# A nanobody against a bacterial antitoxin subunit

The target was a toxin-antitoxin system antitoxin subunit from the Bacteroidota/Chlorobiota group.

Target sequence: MSNGILINMFMDINESLDLIQKRFSKISSYSDFIINEDGLEKLDSISMRLQVIGETLKKISNSSPYFLEKYDEIEWKKIIGLRDIISHNYFDIDAEIIFDICENHIPNLSKAVSKILSEIKE

Starting nanobody, numbered sequentially along the chain: QVQLVEYGGGSVQAGGYLRLSCVASGSTIIPYTVGWYRQAPGKERELVASIDVLDFEKYADSVKGRFTISRDNAKNTVYLQMNSLKPEDTAVYYCAAWRGSRPDLAYWGQGTQVTVSS

In silico complex, binder last:
């Protein structure tokens, strides 16, 4: 995979992470996702972006098998598992699961992606 | 509401191994973080290991490298593999399951005794 394609993929991931964090900044508990239409729209938007991140990371892992291993502060195989949790085959996306992921995993992932972009952008 | 039952406790000599199982019923374990806690006589209950919904694992410093937590969602079960057991590992081991970042709202098993003799 060319360096330019890899940079674009991480830029797409970073954009999705920024949007997730912006949407999540207004969420104080998992119930904020489900008490009204505005919360449900955020839940749907965040869930879609998490799925895109997982799919994009899977493509990077397949195309550049050892690149992600250089950044071992993130367990990438587990993050790629976002695809399985937010599958269209699971219509009951659990607001508590999405809240937990946003609270406990997204900040570290965002930091790692920012670091990767700064190092590969020459 | 989820019901949890621990299996696999018993007596073993120091250096030995045991595998604990936490079997869930009444609800799927998929949306839960599951933790193993232990409590020795006269001591406070302490978290030993936990596994979250993405299978991220956490361990107490005293068990790192010796204990491994894992989950099998198809069997609705969480395991604790305990290797290189020490007399200090002697305790009642409890399984707990909670959603999100709320371990204070955990469901608890009744516990299983682990005894490690020197």
């Amino acid at each position: 995979m060319s360096n330019g394609i890899l940079i674009n993929m991480f830029m797409d991931i970073n954009e999705s992470l920024d949007l997730i964090q912006k949407r999540f900044s207004k969420i104080s508990s998992y119930s904020d996702f489900i008490i009204n239409e505005d919360g449900l729209e955020k839940l749907d938007s965040i869930s879609m972006r998490l799925q895109v991140i997982g799919e994009t990371l899977k493509k990077i892992s397949n195309s550049s098998p050892y690149f992600l291993e250089k950044y071992d502060e993130i367990e990438w195989k587990k993050i790629i598992g976002l695809r399985d949790i937010i599958s269209h085959n699971y219509f009951d996306i659990d607001a508590e699961i999405i809240f937990d992921i946003c609270e406990n995993h997204i900040p570290n992932l965002s930091k790692a992606v920012s670091k990767i972009l700064s190092e590969i952008k020459e | 509401q989820v019901q949890l039952v621990e299996y696999g406790g018993g007596s073993v000599q120091a250096g030995g191994y045991l595998r604990l199982s936490c079997v869930a019923s009444g609800s799927t374990i998929i949306p839960y973080t599951v933790g193993w806690y232990r409590q020795a006589p006269g001591k406070e209950r302490e978290l030993v290991a936990s596994i979250d919904v993405l299978d991220f694992e956490k361990y107490a410093d005293s068990v790192k490298g010796r204990f491994t937590i894992s989950r099998d969602n198809a069997k609705n079960t969480v395991y604790l593999q305990m290797n290189s057991l020490k007399p200090e590992d002697t305790a009642v081991y409890y399984c707990a399951a909670w959603r999100g970042s709320r371990p204070d709202l955990a469901y608890w098993g009744q516990g299983t005794q682990v005894t490690v003799s020197s």

Every structure and binding effect described here was predicted by computation, not measured.

## Contacts across the three loops

The first mutant combined P31Y and D52S. The binder's Pro31, in CDR1, had rested on the target's Ile97, while Asp52, in CDR2, hydrogen-bonded to the target's His105 and lay near its like-charged Asp100. With both mutations in place, predicted binding fell. No reliable pose emerged, and either the added bulk or the loss of the carboxylate could have been responsible.

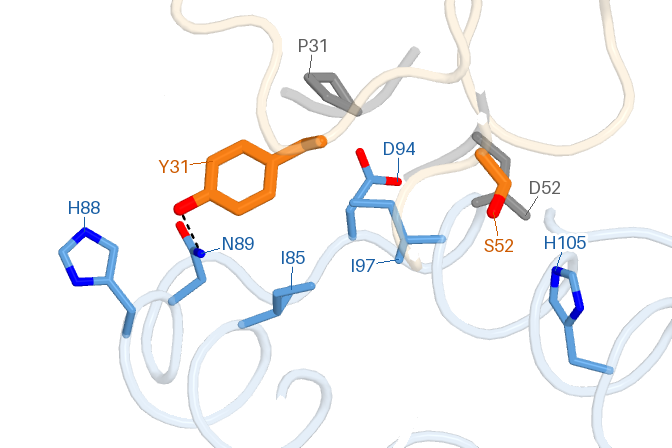
P31Y and D52S near the target's Ile97 and His105, with old side chains gray, new ones orange and target residues blue. Each close-up shows one of several predicted models, with close polar atoms joined by dashes; only those that persist from model to model count as bonds in the text.

The next mutant paired L54N with R99H. Leu54, in CDR2, had packed against the target's Leu82, Ile85, Ile101 and His105. Arg99, in CDR3, formed salt bridges with the target's Asp94 and Glu96. The computed call was that binding went down, and the pose was uncertain. A greasy contact had turned polar and a dependable positive charge had gone, but their effects could not be separated.

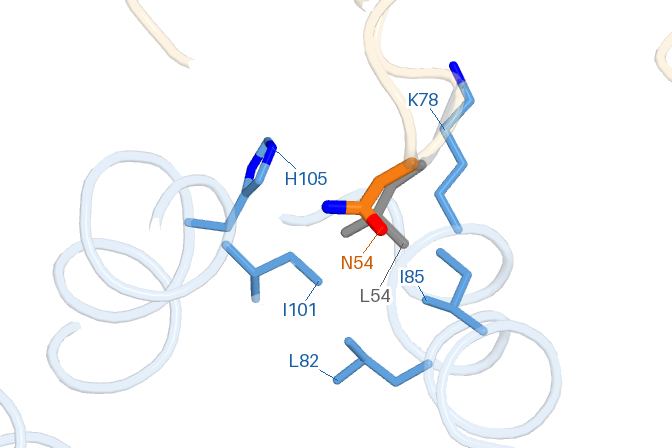
L54N overlaid on the earlier pose, among the target's Leu82, Ile85, Ile101 and His105.

P31G removed the proline ring that lay on the target's Ile97. By the model's reckoning, this mutant bound more strongly than the starting design, and it became the incumbent. Gly31 only grazed Ile97, so added contact did not explain the gain. Glycine may have let the loop settle more comfortably.

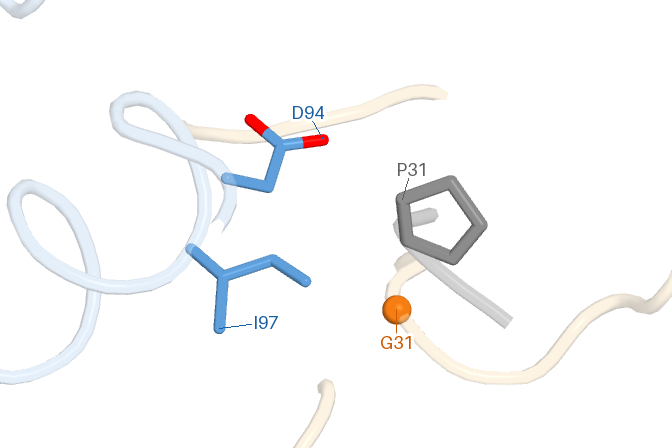
P31G beside the target's Asp94 and Ile97.

G100R replaced a CDR3 glycine that had scarcely reached the target's Glu96 and Asp100. After this mutation, the binder likely bound far more tightly, and the change was kept. Arg100 packed against the target's Asp100 and Asn104 and formed a salt bridge with Asp100. Nearby, the binder's Val53 gained contact with that aspartate. The binder's Ser101 met the target's Tyr30 and traded a hydrogen bond to Glu103 for one to Glu96. A long cationic side chain probably suited this acidic stretch of helix.

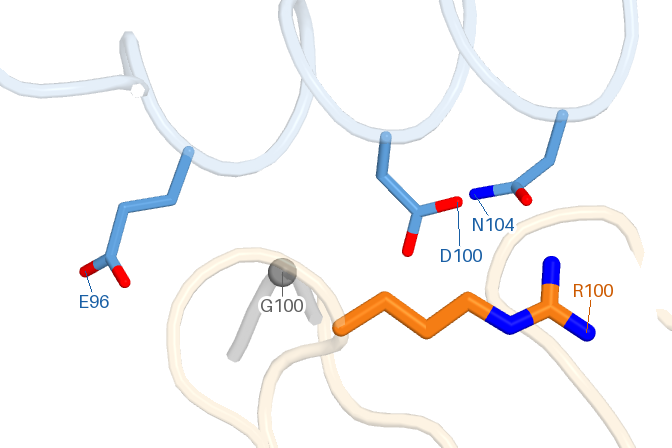
G100R with the target's Glu96, Asp100 and Asn104.

D52N and L54P together altered the binder's hydrogen bond to the target's His105 and its packing on Leu82 and His105. The modelled complex seemed far more loosely bound than the incumbent, with no trustworthy pose. Proline may have distorted CDR2, though the accompanying loss of charge could equally have mattered.

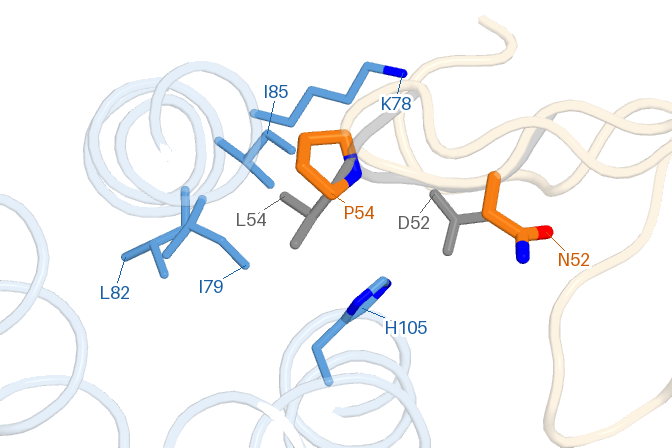
L54P and D52N overlaid on the earlier pose, near the target's Leu82, Ile85 and His105.

## CDR1 and the acidic surface

G31L put a hydrophobic side chain where the binder's glycine brushed the target's Ile97. With it in place, predicted binding fell sharply and the pose became unreliable. Although leucine and isoleucine often pack well, this position apparently lacked room or favored a backbone shape that glycine adopts more easily.

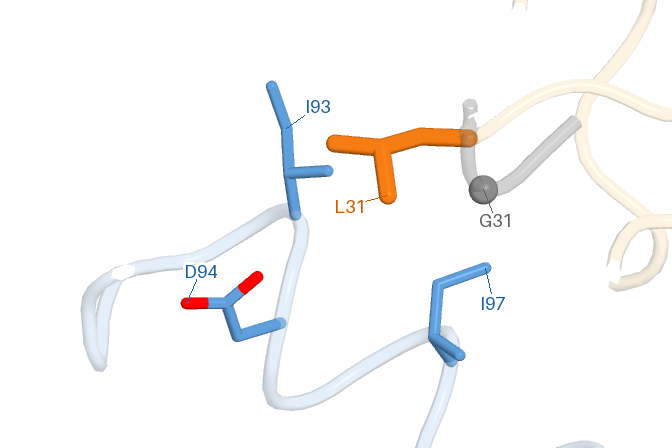
G31L near the target's Ile93, Asp94 and Ile97.

G31K came with R102I. Gly31 had lightly touched the target's Ile97, while Arg102, in CDR3, lay against the target's Tyr30 and formed a salt bridge with Glu96. The prediction was that binding went far down, without a credible pose. Crowding at position 31, the missing salt bridge, or both could have accounted for it.

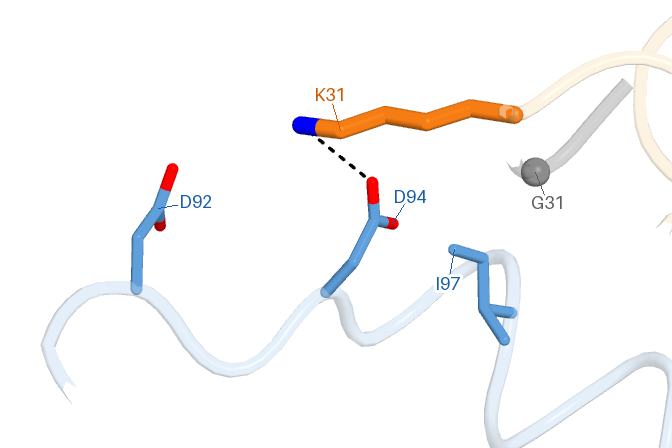
G31K near the target's Asp92, Asp94 and Ile97.

R99E reversed the charge of the binder residue that bridged the target's Asp94 and Glu96. The model rated this mutant a much weaker binder than the incumbent and could not place it reliably. A carboxylate facing two others had presumably turned attraction into repulsion.

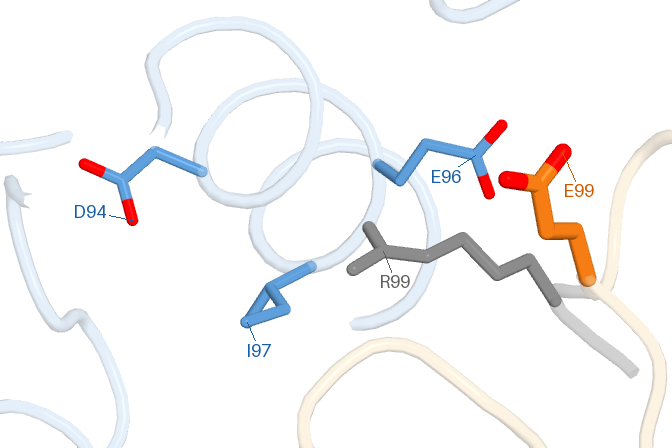
R99E with the target's Asp94, Glu96 and Ile97.

T33K lengthened a CDR1 residue that made only glancing contact with the target's Asp100. Afterward, the binder likely bound far more loosely, and no dependable pose remained. The contacts offered no explanation, but a positive charge near an acid was evidently not enough. Lysine may have been too long for the space.

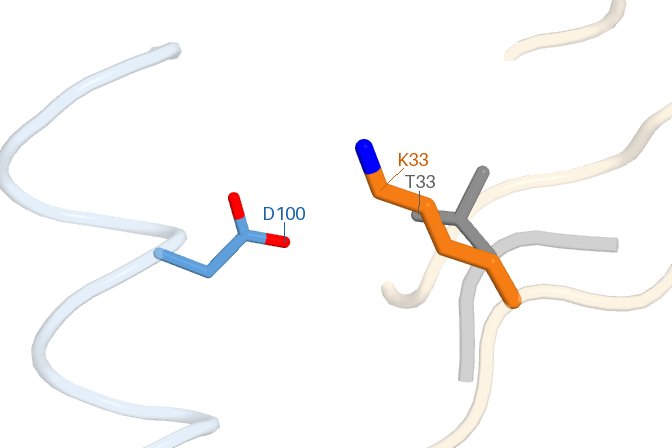
T33K beside the target's Asp100.

R100Q neutralized the binder's arginine that packed on the target's Asp100 and Asn104 and paired with the former's charge. The computed complex seemed more loosely bound. Gln100 still touched Asp100 but lost both the salt bridge and the Asn104 contact. Since glycine had also fared worse here, arginine's charge and reach both probably counted.

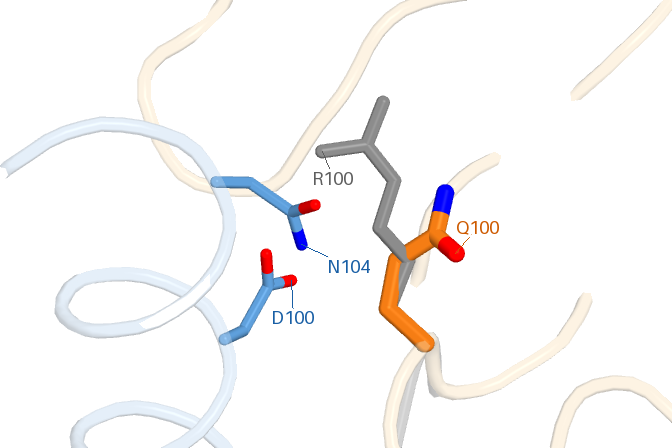
R100Q with the target's Asp100 and Asn104.

## Side-chain packing in CDR2 and CDR3

L54V shortened the binder's leucine that rested on the target's Leu82 and His105. With valine in place, predicted binding dropped steeply and the pose was uncertain. Hydrophobicity alone appeared insufficient: valine branches closer to the backbone and may not have reached the same surface.

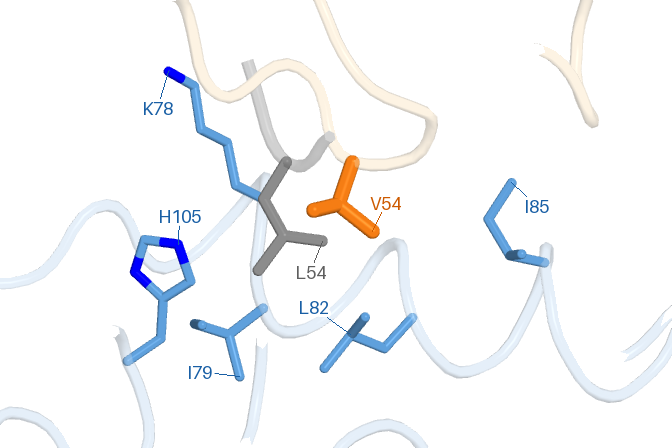
L54V among the target's Leu82, Ile85 and His105.

R102V, with no accompanying mutation, replaced the binder's arginine that engaged the target's Tyr30 and Glu96. The computed verdict was that binding went far down, and no convincing pose was found. Like the isoleucine tried earlier, valine could not form the salt bridge and probably fell short of the tyrosine ring.

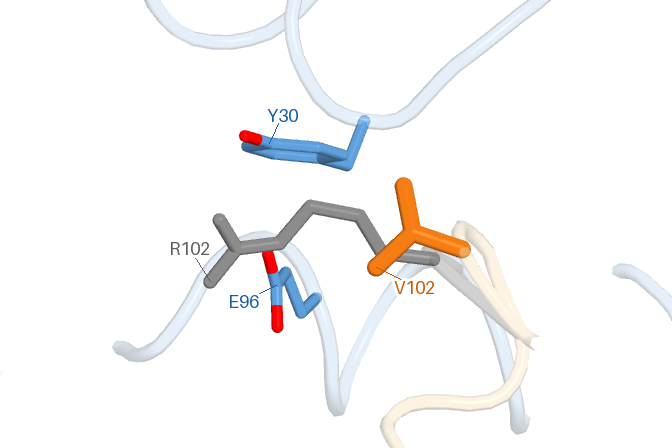
R102V near the target's Tyr30 and Glu96.

V53I and D55S changed two CDR2 residues at once. Val53 had packed on the target's Asp100, and Asp55 made a backbone hydrogen bond to the target's Lys78. By the model's reckoning, this mutant was a stronger binder than the incumbent, and both mutations were carried forward.

Ile53 touched the target's Ile97 and Ile101 as well as Asp100, Ser55 kept the backbone bond, and the binder's Leu54 regained contact with the target's Ile85. Fuller hydrophobic packing was a plausible cause, but neither mutation was tested alone, so the credit belonged to the pair.

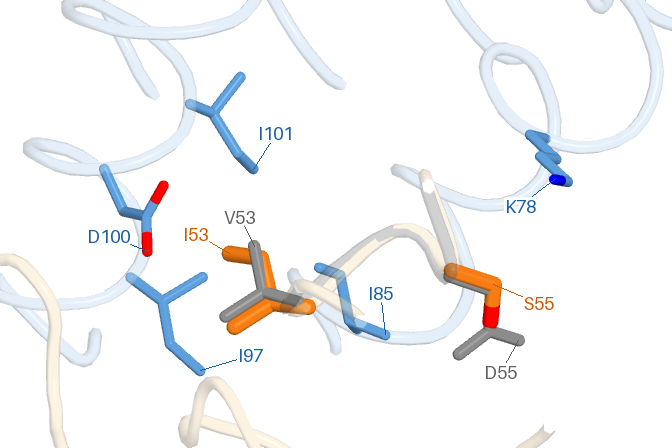
V53I and D55S with the target's Lys78, Ile97, Asp100 and Ile101.

## Where CDR2 met His105

L54T placed a small polar residue where the binder's leucine packed on the target's Leu82, Ile85 and His105. After this mutation, the binder likely bound much more loosely, and its placement was unreliable. Threonine, like asparagine, proline and valine, presumably lacked leucine's combination of reach and nonpolar surface.

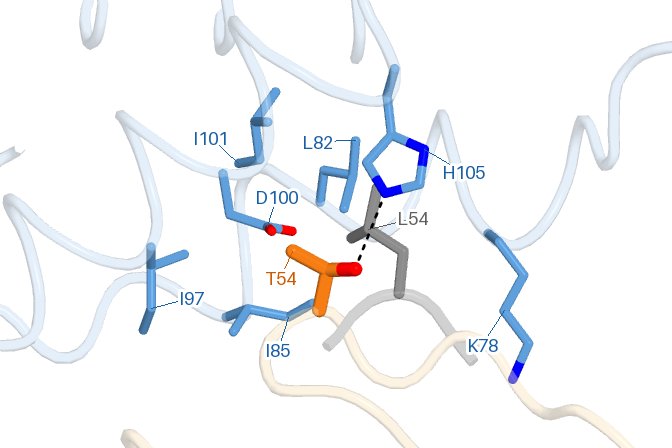
L54T among the target's Leu82, Ile85 and His105.

D52N, now alone, neutralized the binder's aspartate that hydrogen-bonded to the target's His105 and sat close to its Asp100. The modelled complex seemed far more loosely bound and had no secure pose. Any relief of charge repulsion was apparently outweighed. The carboxylate may have been a better partner for histidine than an amide, or it may have helped shape the loop.

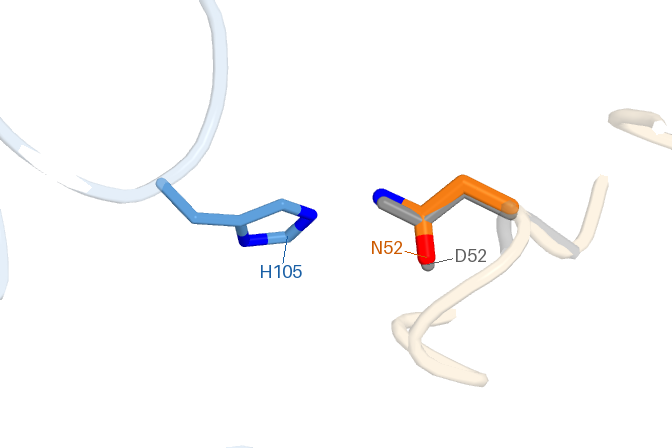
D52N overlaid on the earlier pose, beside the target's His105.

F56D exchanged the CDR2 aromatic ring that packed against the target's Glu75, Lys78, Ile79 and His105 for a short acid. With it in place, predicted binding fell heavily, leaving no reliable pose. Aspartate probably could not cover that broad surface, and it may also have been repelled by Glu75.

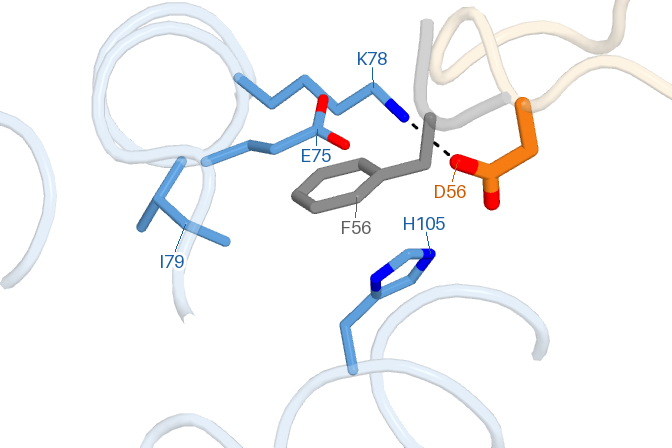
F56D with the target's Glu75, Lys78, Ile79 and His105.

## What the target favored

The best design carried P31G, V53I, D55S and G100R. It was predicted to bind far better than the starting nanobody, with a confidently modelled interface.

Final sequence: QVQLVEYGGGSVQAGGYLRLSCVASGSTIIGYTVGWYRQAPGKERELVASIDILSFEKYADSVKGRFTISRDNAKNTVYLQMNSLKPEDTAVYYCAAWRRSRPDLAYWGQGTQVTVSS

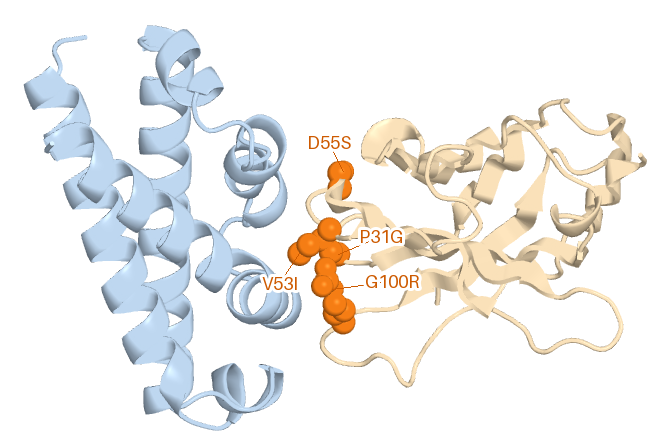
The whole final complex, with the target pale blue, the binder pale orange and side chains that differ from the start as orange spheres.

The predictions favored three arginines in CDR3, facing the target's acids: Arg99 at Asp94 and Glu96, Arg100 at Asp100 and Asn104, and Arg102 at Glu96 and Tyr30.

In CDR2, they favored substantial hydrophobic side chains, with Leu54 on the target's Leu82, Ile85 and His105, and Phe56 on the surface around its Ile79. Ile53, introduced together with Ser55, extended this packing to the target's Ile97 and Ile101. Among the binder's polar residues, Asp52 was preferred opposite the target's His105 despite the like charge nearby. Ser55 held the target's Lys78 through a backbone bond, and Glu57, which was never varied, formed a salt bridge with the same lysine.

In CDR1, the predictions favored glycine at position 31 and threonine over lysine at 33. They argued against adding bulk at those two positions, shortening Leu54, making Phe56 acidic, neutralizing Asp52, or removing the positive charge from any of the three CDR3 arginines.